How can a binder grip a surface where charged side chains stand beside greasy ones and exposed backbone? That was the problem posed by a MoaD/ThiS family protein from a Nitrososphaeria archaeon, whose site mixed arginine and lysine with tyrosine, proline and isoleucine.

Here is the target: MQVLIGLLSRQDFLYGVAIIRGGLGGAYPLITVKTRYYAYLREVTGLREEEIALEEGSTVADLVEKLVKRYGEPLRRYILTEDMELRPNIAVAVNGVKVSEEPLRKTLREGDTVVILPPISGGT

And here is the starting binder, a nanobody: EVQLLESGGGLVQPGGSLRLSCAASGRTSNIILMAWFRQAPGKERELVSEIDFGGNTYYADSVKGRFTISRDNSKNTLYLQMNSLKPEDTAVYYCNAEQLAGERLVEYWGQGTLVTVSS

Co-folded model of the target and the binder:
């Protein structure tokens, strides 16, 4: 009973604090998204996937910005141009579906899985 | 819609070499990634190596310098050259592919080929 109450109290306390700050101070609740890495990005990050905390309302651009801060130029130059725009041969999928228009502006939600797709062949 | 067929497994002595092949057939356009996984008895399946369409590769630390992944786009075939084989490389090796089918990512697996490294 005490252990179970303790776990619920920790969880409820954290959410309660976030709700109060979100409603009173303009602080935004956090969401957690999962980023998966393939090939080059797997080499750069050393990870198959990781969870990234973002503010509610964050976009793919916000996620990519956080990744660039963490992993630096090797990640940035693979995904983005010098003008911080998505490279033409790079696509983004969210929850297994490619984002067709303006992928960097796609709003993310709690539990989303984001994949930065490696260069795609011309297809036949 | 994509079928993967592995071949080239077998029994080999430590220090030997094998070359695995994986033929992809069916609707193979927009395969963005192909990979080799392996599963030893009593262990979880693990990534060995992968290659994207642009030729970027990844190798698990346990195989770096000994294994080489490559693909022949004209034949839709993935290869794994395995040199300096060790008993711990004994496993069923699986071919894996990720395809962007329309707007959806779809994953495919082969049925596996057994590699046994034993004296």
């Amino acid at each position: 009973m005490q252990v179970l109450i303790g776990l619920l109290s920790r969880q409820d306390f954290l959410y309660g604090v976030a709700i109060i700050r979100g409603g009173l101070g303009g602080a935004y609740p956090l969401i957690t998204v999962k980023t998966r890495y393939y090939a080059y990005l797997r080499e750069v990050t050393g990870l198959r996937e990781e969870e990234i905390a973002l503010e509610e309302g964050s976009t793919v651009a916000d996620l990519v910005e956080k990744l660039v801060k963490r992993y630096g130029e090797p990640l940035r130059r693979y995904i983005l141009t010098e003008d911080m725009e998505l490279r033409p041969n790079i696509a983004v999928a969210v929850n297994g579906v490619k984002v067709s228009e303006e992928p960097l502006r796609k709003t993310l939600r709690e539990g989303d899985t984001v994949v930065i797709l490696p260069p795609i062949s011309g297809g036949t | 819609e994509v079928q993967l067929l592995e071949s080239g497994g077998g029994l080999v002595q430590p220090g030997g070499s094998l070359r695995l092949s994986c033929a992809a057939s069916g609707r193979t356009s927009n395969i963005i990634l192909m990979a080799w996984f392996r599963q030893a008895p009593g262990k979880e399946r693990e990534l060995v190596s992968e290659i994207d369409f642009g030729g970027n590769t990844y190798y698990a630390d346990s195989v770096k310098g000994r294994f080489t992944i490559s693909r022949d786009n004209s034949k839709n075939t993935l290869y794994l050259q395995m040199n300096s084989l060790k008993p711990e490389d004994t496993a069923v090796y699986y071919c894996n592919a990720e395809q962007l089918a329309g707007e959806r990512l779809v994953e495919y697996w082969g049925q596996g080929t057994l590699v046994t490294v034993s004296s």

Every structure and change in binding that I'll describe was computed by a predictive model, not measured. Numbering runs sequentially along each chain, without an antibody scheme, and mutations always belong to the binder.

The first round combined Glu50→Asp, Thr57→Tyr and Leu100→His. In CDR2, Glu50 had bonded to target Ala39 and Arg42, and Thr57 had grazed Glu43; in CDR3, Leu100 had rested on target Lys98. For this variant, predicted affinity declined sharply. The binder could not be placed reliably, so no single mutation could be blamed, and the start remained the working design.

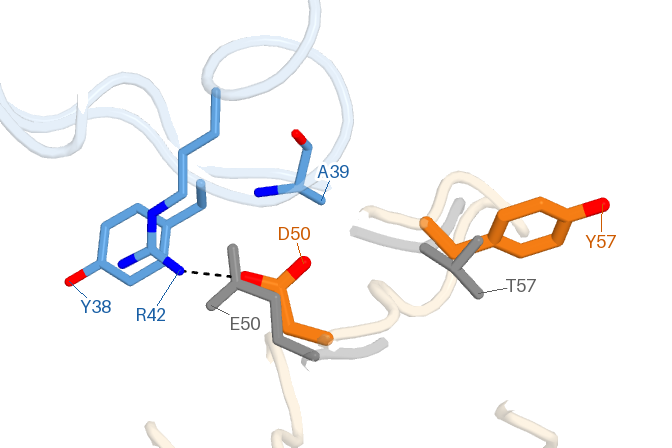
Glu50→Asp and Thr57→Tyr near target Tyr38, Ala39 and Arg42, with old side chains gray, new ones orange and target residues blue. These views use one predicted model apiece and draw its polar contacts as dashes; the discussion ignores those that don't recur across predictions.

Next came Glu103→Tyr and Arg104→Val in CDR3. Glu103 had hydrogen-bonded to the target's Lys98 backbone and Ser100, while Arg104 had brushed target Gly96 and Val97. Carrying both, the binder was expected to attach far less firmly. Tyr103 kept the backbone bond but merely leaned on Ser100. Its bulk, or the missing arginine, may have been responsible.

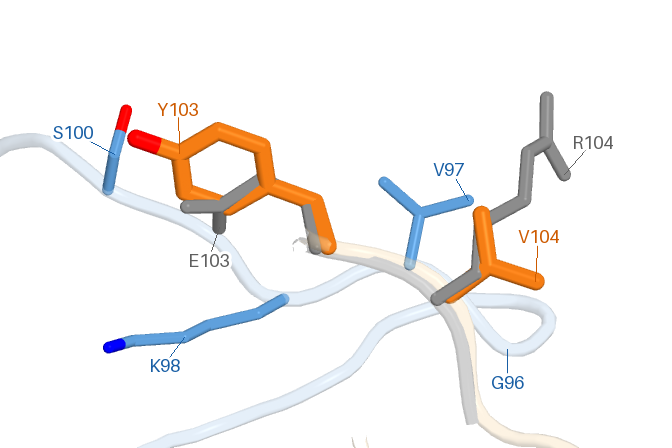
Glu103→Tyr and Arg104→Val beside target Gly96, Val97, Lys98 and Ser100.

Round three tried Leu100→Glu alone, replacing the leucine against target Lys98. Following this mutation, the binder was predicted to bind much more weakly, and no dependable arrangement emerged. A glutamate beside a lysine sounds attractive, but this position probably needed nonpolar contact with the lysine's hydrocarbon stem.

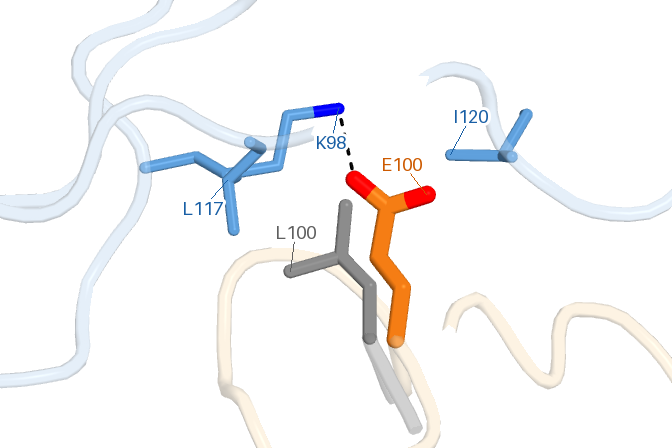
Leu100→Glu with target Lys98, Leu117 and Ile120.

Round four brought Ser29→Thr, Ile32→Val and Leu105→Phe. In CDR1, Ser29 had touched target Gly123, and Ile32 target Pro118 and Ile120. In CDR3, Leu105 had nestled against target Ala93, Gly96 and Leu117. The modelled association was far weaker than in the working design. With the geometry uncertain, crowding by the phenyl ring was only one possible cause.

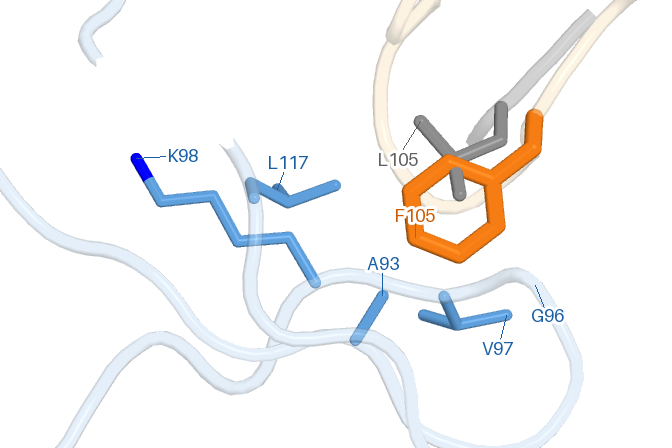
Leu105→Phe, laid onto the earlier design's pose, among target Ala93, Gly96 and Leu117.

Round five made Glu50→Asp, Phe53→Asn and Tyr58→Phe in CDR2. Glu50 had paired with target Arg42, Phe53 had touched target Ser121, and Tyr58 had lain against target Arg42 and Glu43. The predicted outcome was a gain of affinity, making this the working design. Asp50 preserved the salt bridge, Asn53 hydrogen-bonded to the target's Ile120 backbone, and Phe58 met target Ala39 and Arg42. Binder Leu47 and Leu100 also reached target Arg48 and Ile120, respectively, suggesting a closer overall fit.

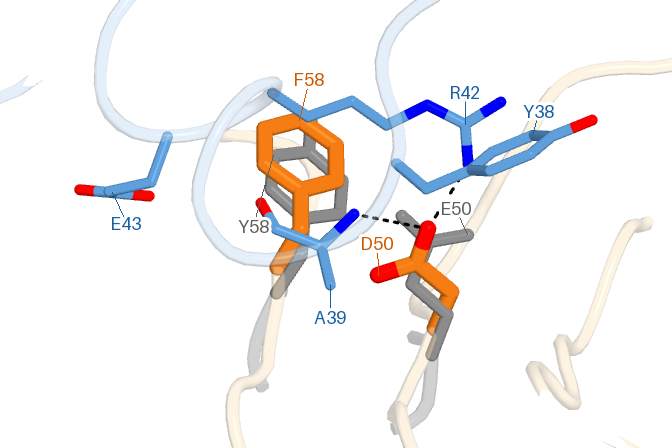
Glu50→Asp and Tyr58→Phe with target Tyr38, Ala39, Arg42 and Glu43.

Then Glu103→Val replaced the glutamate bonded to target Lys98 and Ser100. Predicted affinity held about steady, and the working design kept Glu103. Valine lost the Ser100 bond but touched target Val97 and retained the backbone pairing with Lys98, which apparently mattered more than the carboxylate.

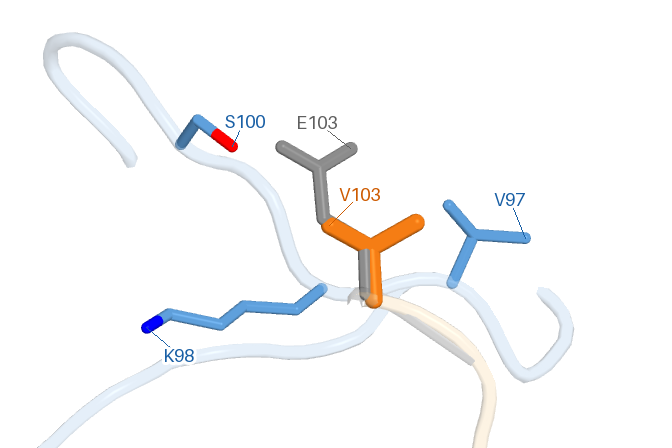
Glu103→Val beside target Val97, Lys98 and Ser100.

Round seven paired Asn53→Phe with Asn56→Phe. Asn53 had bonded to the target's Ile120 backbone, and Asn56 had touched target Tyr40. Carrying these rings, the binder was expected to attach more firmly, and both were kept. The binder shifted: Phe53 lay against target Tyr38, Ala39, Pro118 and Ile120, while Phe56 covered target Ala39, Tyr40, Arg42 and Glu43, its backbone bonding to Arg42. Binder Asp50 gained a salt bridge to target Arg48, and binder Asp52 took over its bond to the Ala39 backbone. Broader burial of nonpolar surface probably helped, though neither ring was tested alone.

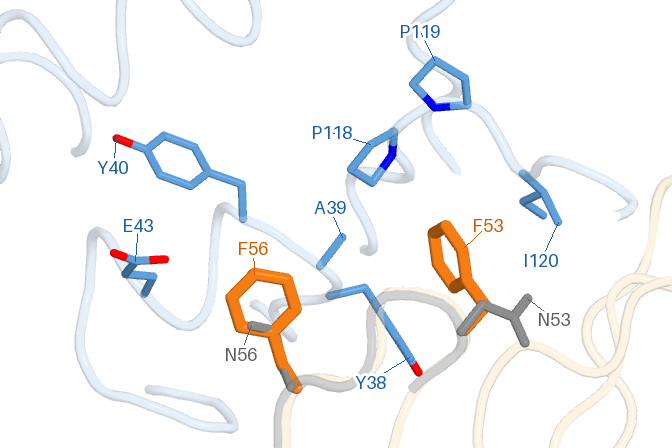
Asn53→Phe and Asn56→Phe, with the old binder laid onto the new pose, near target Tyr38, Tyr40, Pro118 and Ile120.

Round eight tried Asp50→Glu and Phe56→Ile, changing the partner of target Arg42 and Arg48 and the ring across the target's helix at Tyr40. Afterward, the binder was predicted to bind far more weakly. It shifted again, with Glu50 bridging only to Arg42 and Ile56 touching only Tyr40. The compact isoleucine probably could not replace a broad ring, although the longer acid may have contributed.

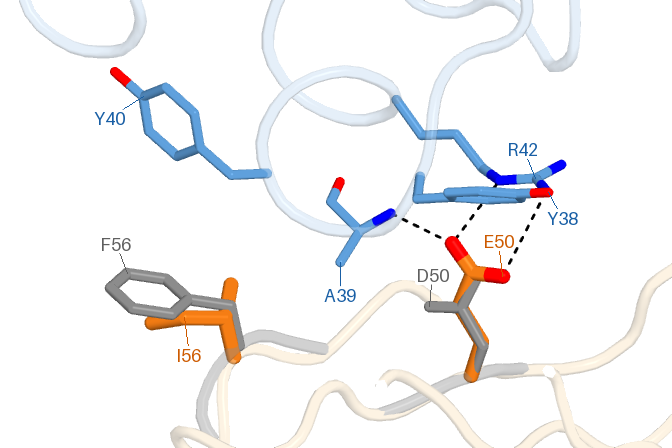
Phe56→Ile and Asp50→Glu, with the old binder laid onto the new pose, near target Ala39, Tyr40 and Arg42.

Next, Leu105→Ile altered a residue that now touched target Gly96 and Val115 and paired with the Gly96 backbone. The modelled association was stronger than in the working design, so isoleucine was carried forward. The contacts were unchanged and did not explain the gain; perhaps branching nearer the backbone steadied the local conformation.

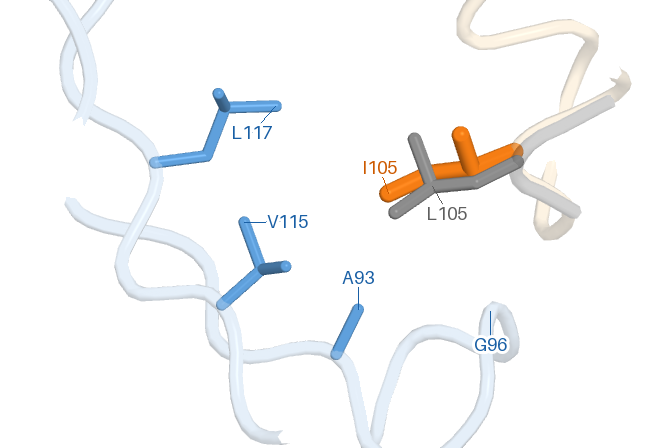
Leu105→Ile among target Ala93, Gly96, Val115 and Leu117.

Round ten combined Asp50→Glu, Phe56→Ser and Phe58→Tyr. Asp50 had bridged target Arg42 and Arg48, Phe56 had covered the helix, and Phe58 had leaned on Arg48. The prediction was a large loss of affinity. Glu50 and Tyr58 preserved their predecessors' contacts, but Ser56 scarcely reached Arg42, which pointed to the missing ring as the likeliest cause.

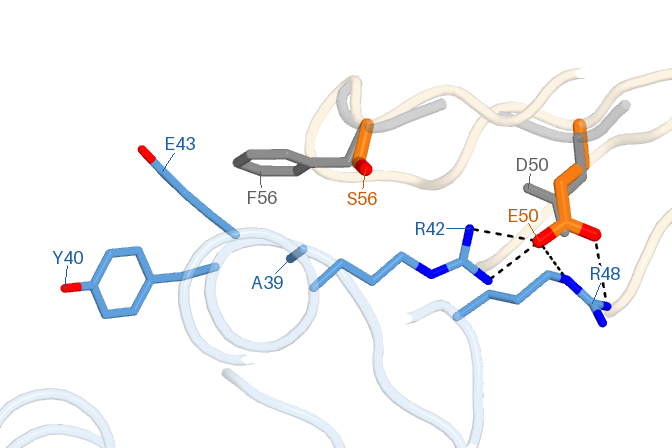
Phe56→Ser and Asp50→Glu with target Tyr40, Arg42, Glu43 and Arg48.

Then came Asp50→Tyr and Glu98→Leu. Asp50 had held those same arginines, while Glu98, in CDR3, had formed a salt bridge with target Arg36 and a hydrogen bond with target Tyr38. Predicted affinity fell steeply, and the binder found no convincing placement. Removing both acids presumably left the target's arginines without partners, though the two effects could not be separated.

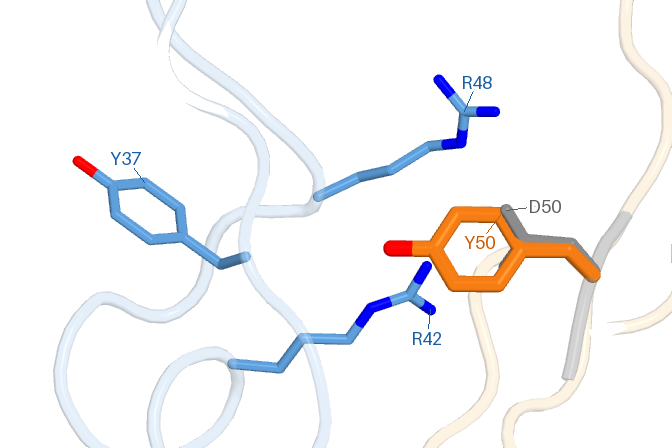
Asp50→Tyr, laid onto the earlier design's pose, beside target Tyr37, Arg42 and Arg48.

Round twelve made Ile32→Pro and Gly54→Ser. Ile32 had contacted target Tyr38, Leu117 and Ile120; Gly54 had just grazed target Ala39. With this pair, the binder was expected to hold much less firmly. Pro32 retained only Ile120. Ser54 pressed on Ala39, binder Phe53 lost that contact, and binder Asp52 lost its bridge to target Arg42. Either mutation could have distorted its loop.

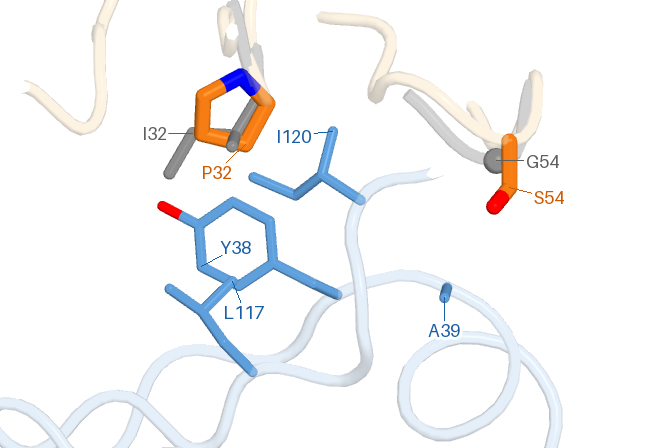
Ile32→Pro and Gly54→Ser with target Tyr38, Ala39, Leu117 and Ile120.

Round thirteen brought Phe53→Asn, Glu103→Met and Arg104→Ile. Phe53 had spanned the target's Tyr38, Ala39 and Pro118 through Ile120; Glu103 had paired with the target's Lys98 backbone, and Arg104 had skimmed target Gly96 and Val97. Following these mutations, computed binding was far weaker. Met103 kept the backbone bond and Ile104 stayed peripheral, but Asn53 touched only Ile120. Asparagine had served in an earlier working design, so the shifted interface may have depended more on the ring, though losing Arg104 could also have mattered.

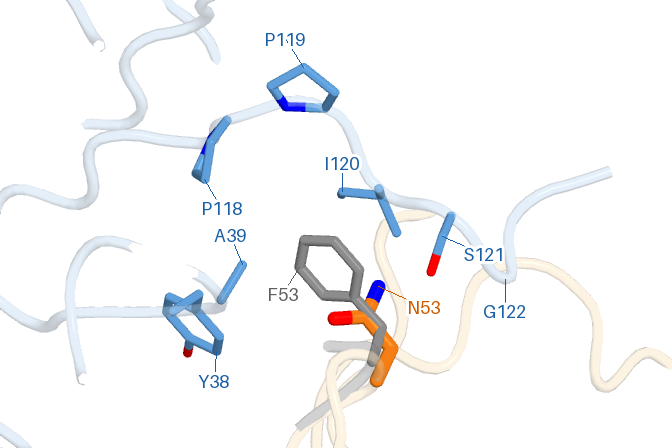
Phe53→Asn near target Tyr38, Ala39 and Pro118 through Gly122.

Next were Gly102→Tyr and Ile105→Leu. Gly102 had hardly met target Lys98, and Ile105 had sat against target Gly96 and Val115. The modelled association was weaker than in the working design. Unchanged contacts offered no explanation, but the result agreed with the earlier preference for isoleucine.

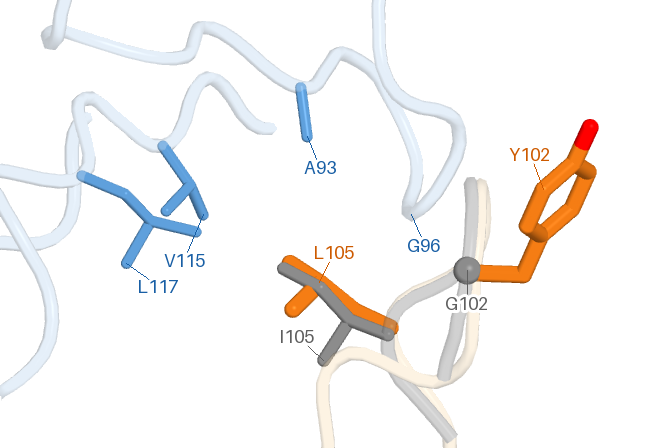
Ile105→Leu and Gly102→Tyr with target Ala93, Gly96, Val115 and Leu117.

Round fifteen tried Phe53→Met and Ile105→Met, replacing the ring between target Tyr38 and Ile120 and the branched residue on target Val115. The predicted outcome was a loss of affinity. Met105 maintained the existing contacts, whereas Met53 reached only Ile120, suggesting that a flexible chain filled that space less well than a flat ring.

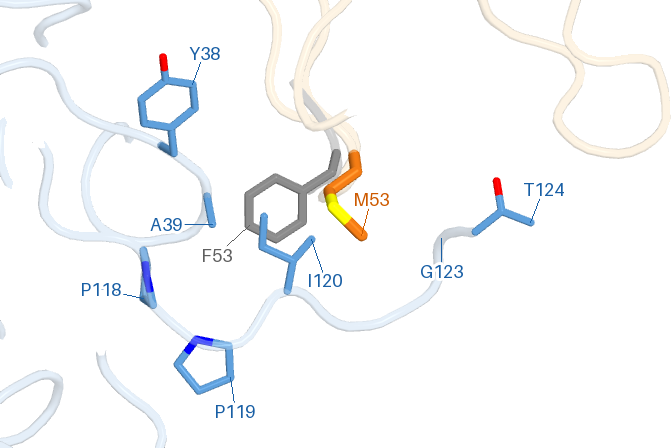
Phe53→Met near target Tyr38, Ala39, Pro118, Pro119 and Ile120.

The best design was therefore the one from round nine, predicted to bind far better than the start. It carried Glu50→Asp, Asn56→Phe, Tyr58→Phe and Leu105→Ile, with Phe53 restored.

Here is its sequence: EVQLLESGGGLVQPGGSLRLSCAASGRTSNIILMAWFRQAPGKERELVSDIDFGGFTFYADSVKGRFTISRDNSKNTLYLQMNSLKPEDTAVYYCNAEQLAGERIVEYWGQGTLVTVSS

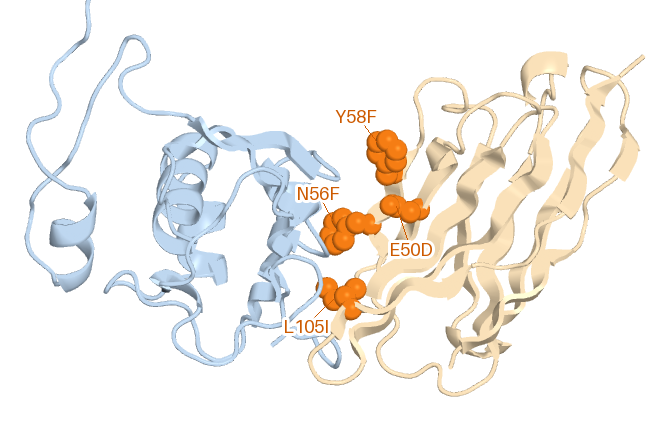
The whole final complex, with the target pale blue, the binder pale orange and side chains that differ from the start as orange spheres.

So what did this target want? The predictions favored acids at binder positions 50, 52 and 98, facing target Arg42, Arg48 and Arg36. They favored phenylalanine at 53, between the target's Tyr38 and Pro118 loops, and at 56, across its helix, with binder Phe58 against target Arg48. Nonpolar binder residues Ile32, Leu100 and Ile105 completed the fit, while the backbone at 103 and 105 paired with target Lys98 and Gly96.

The predictions disfavored an acid at binder position 100 and preferred isoleucine to leucine at 105, each shown by a single mutation. Less certainly, because the mutations came in groups, they argued against giving up the rings at 53 and 56, stripping the acids from 50 and 98, replacing Arg104, or combining proline at 32 with serine at 54.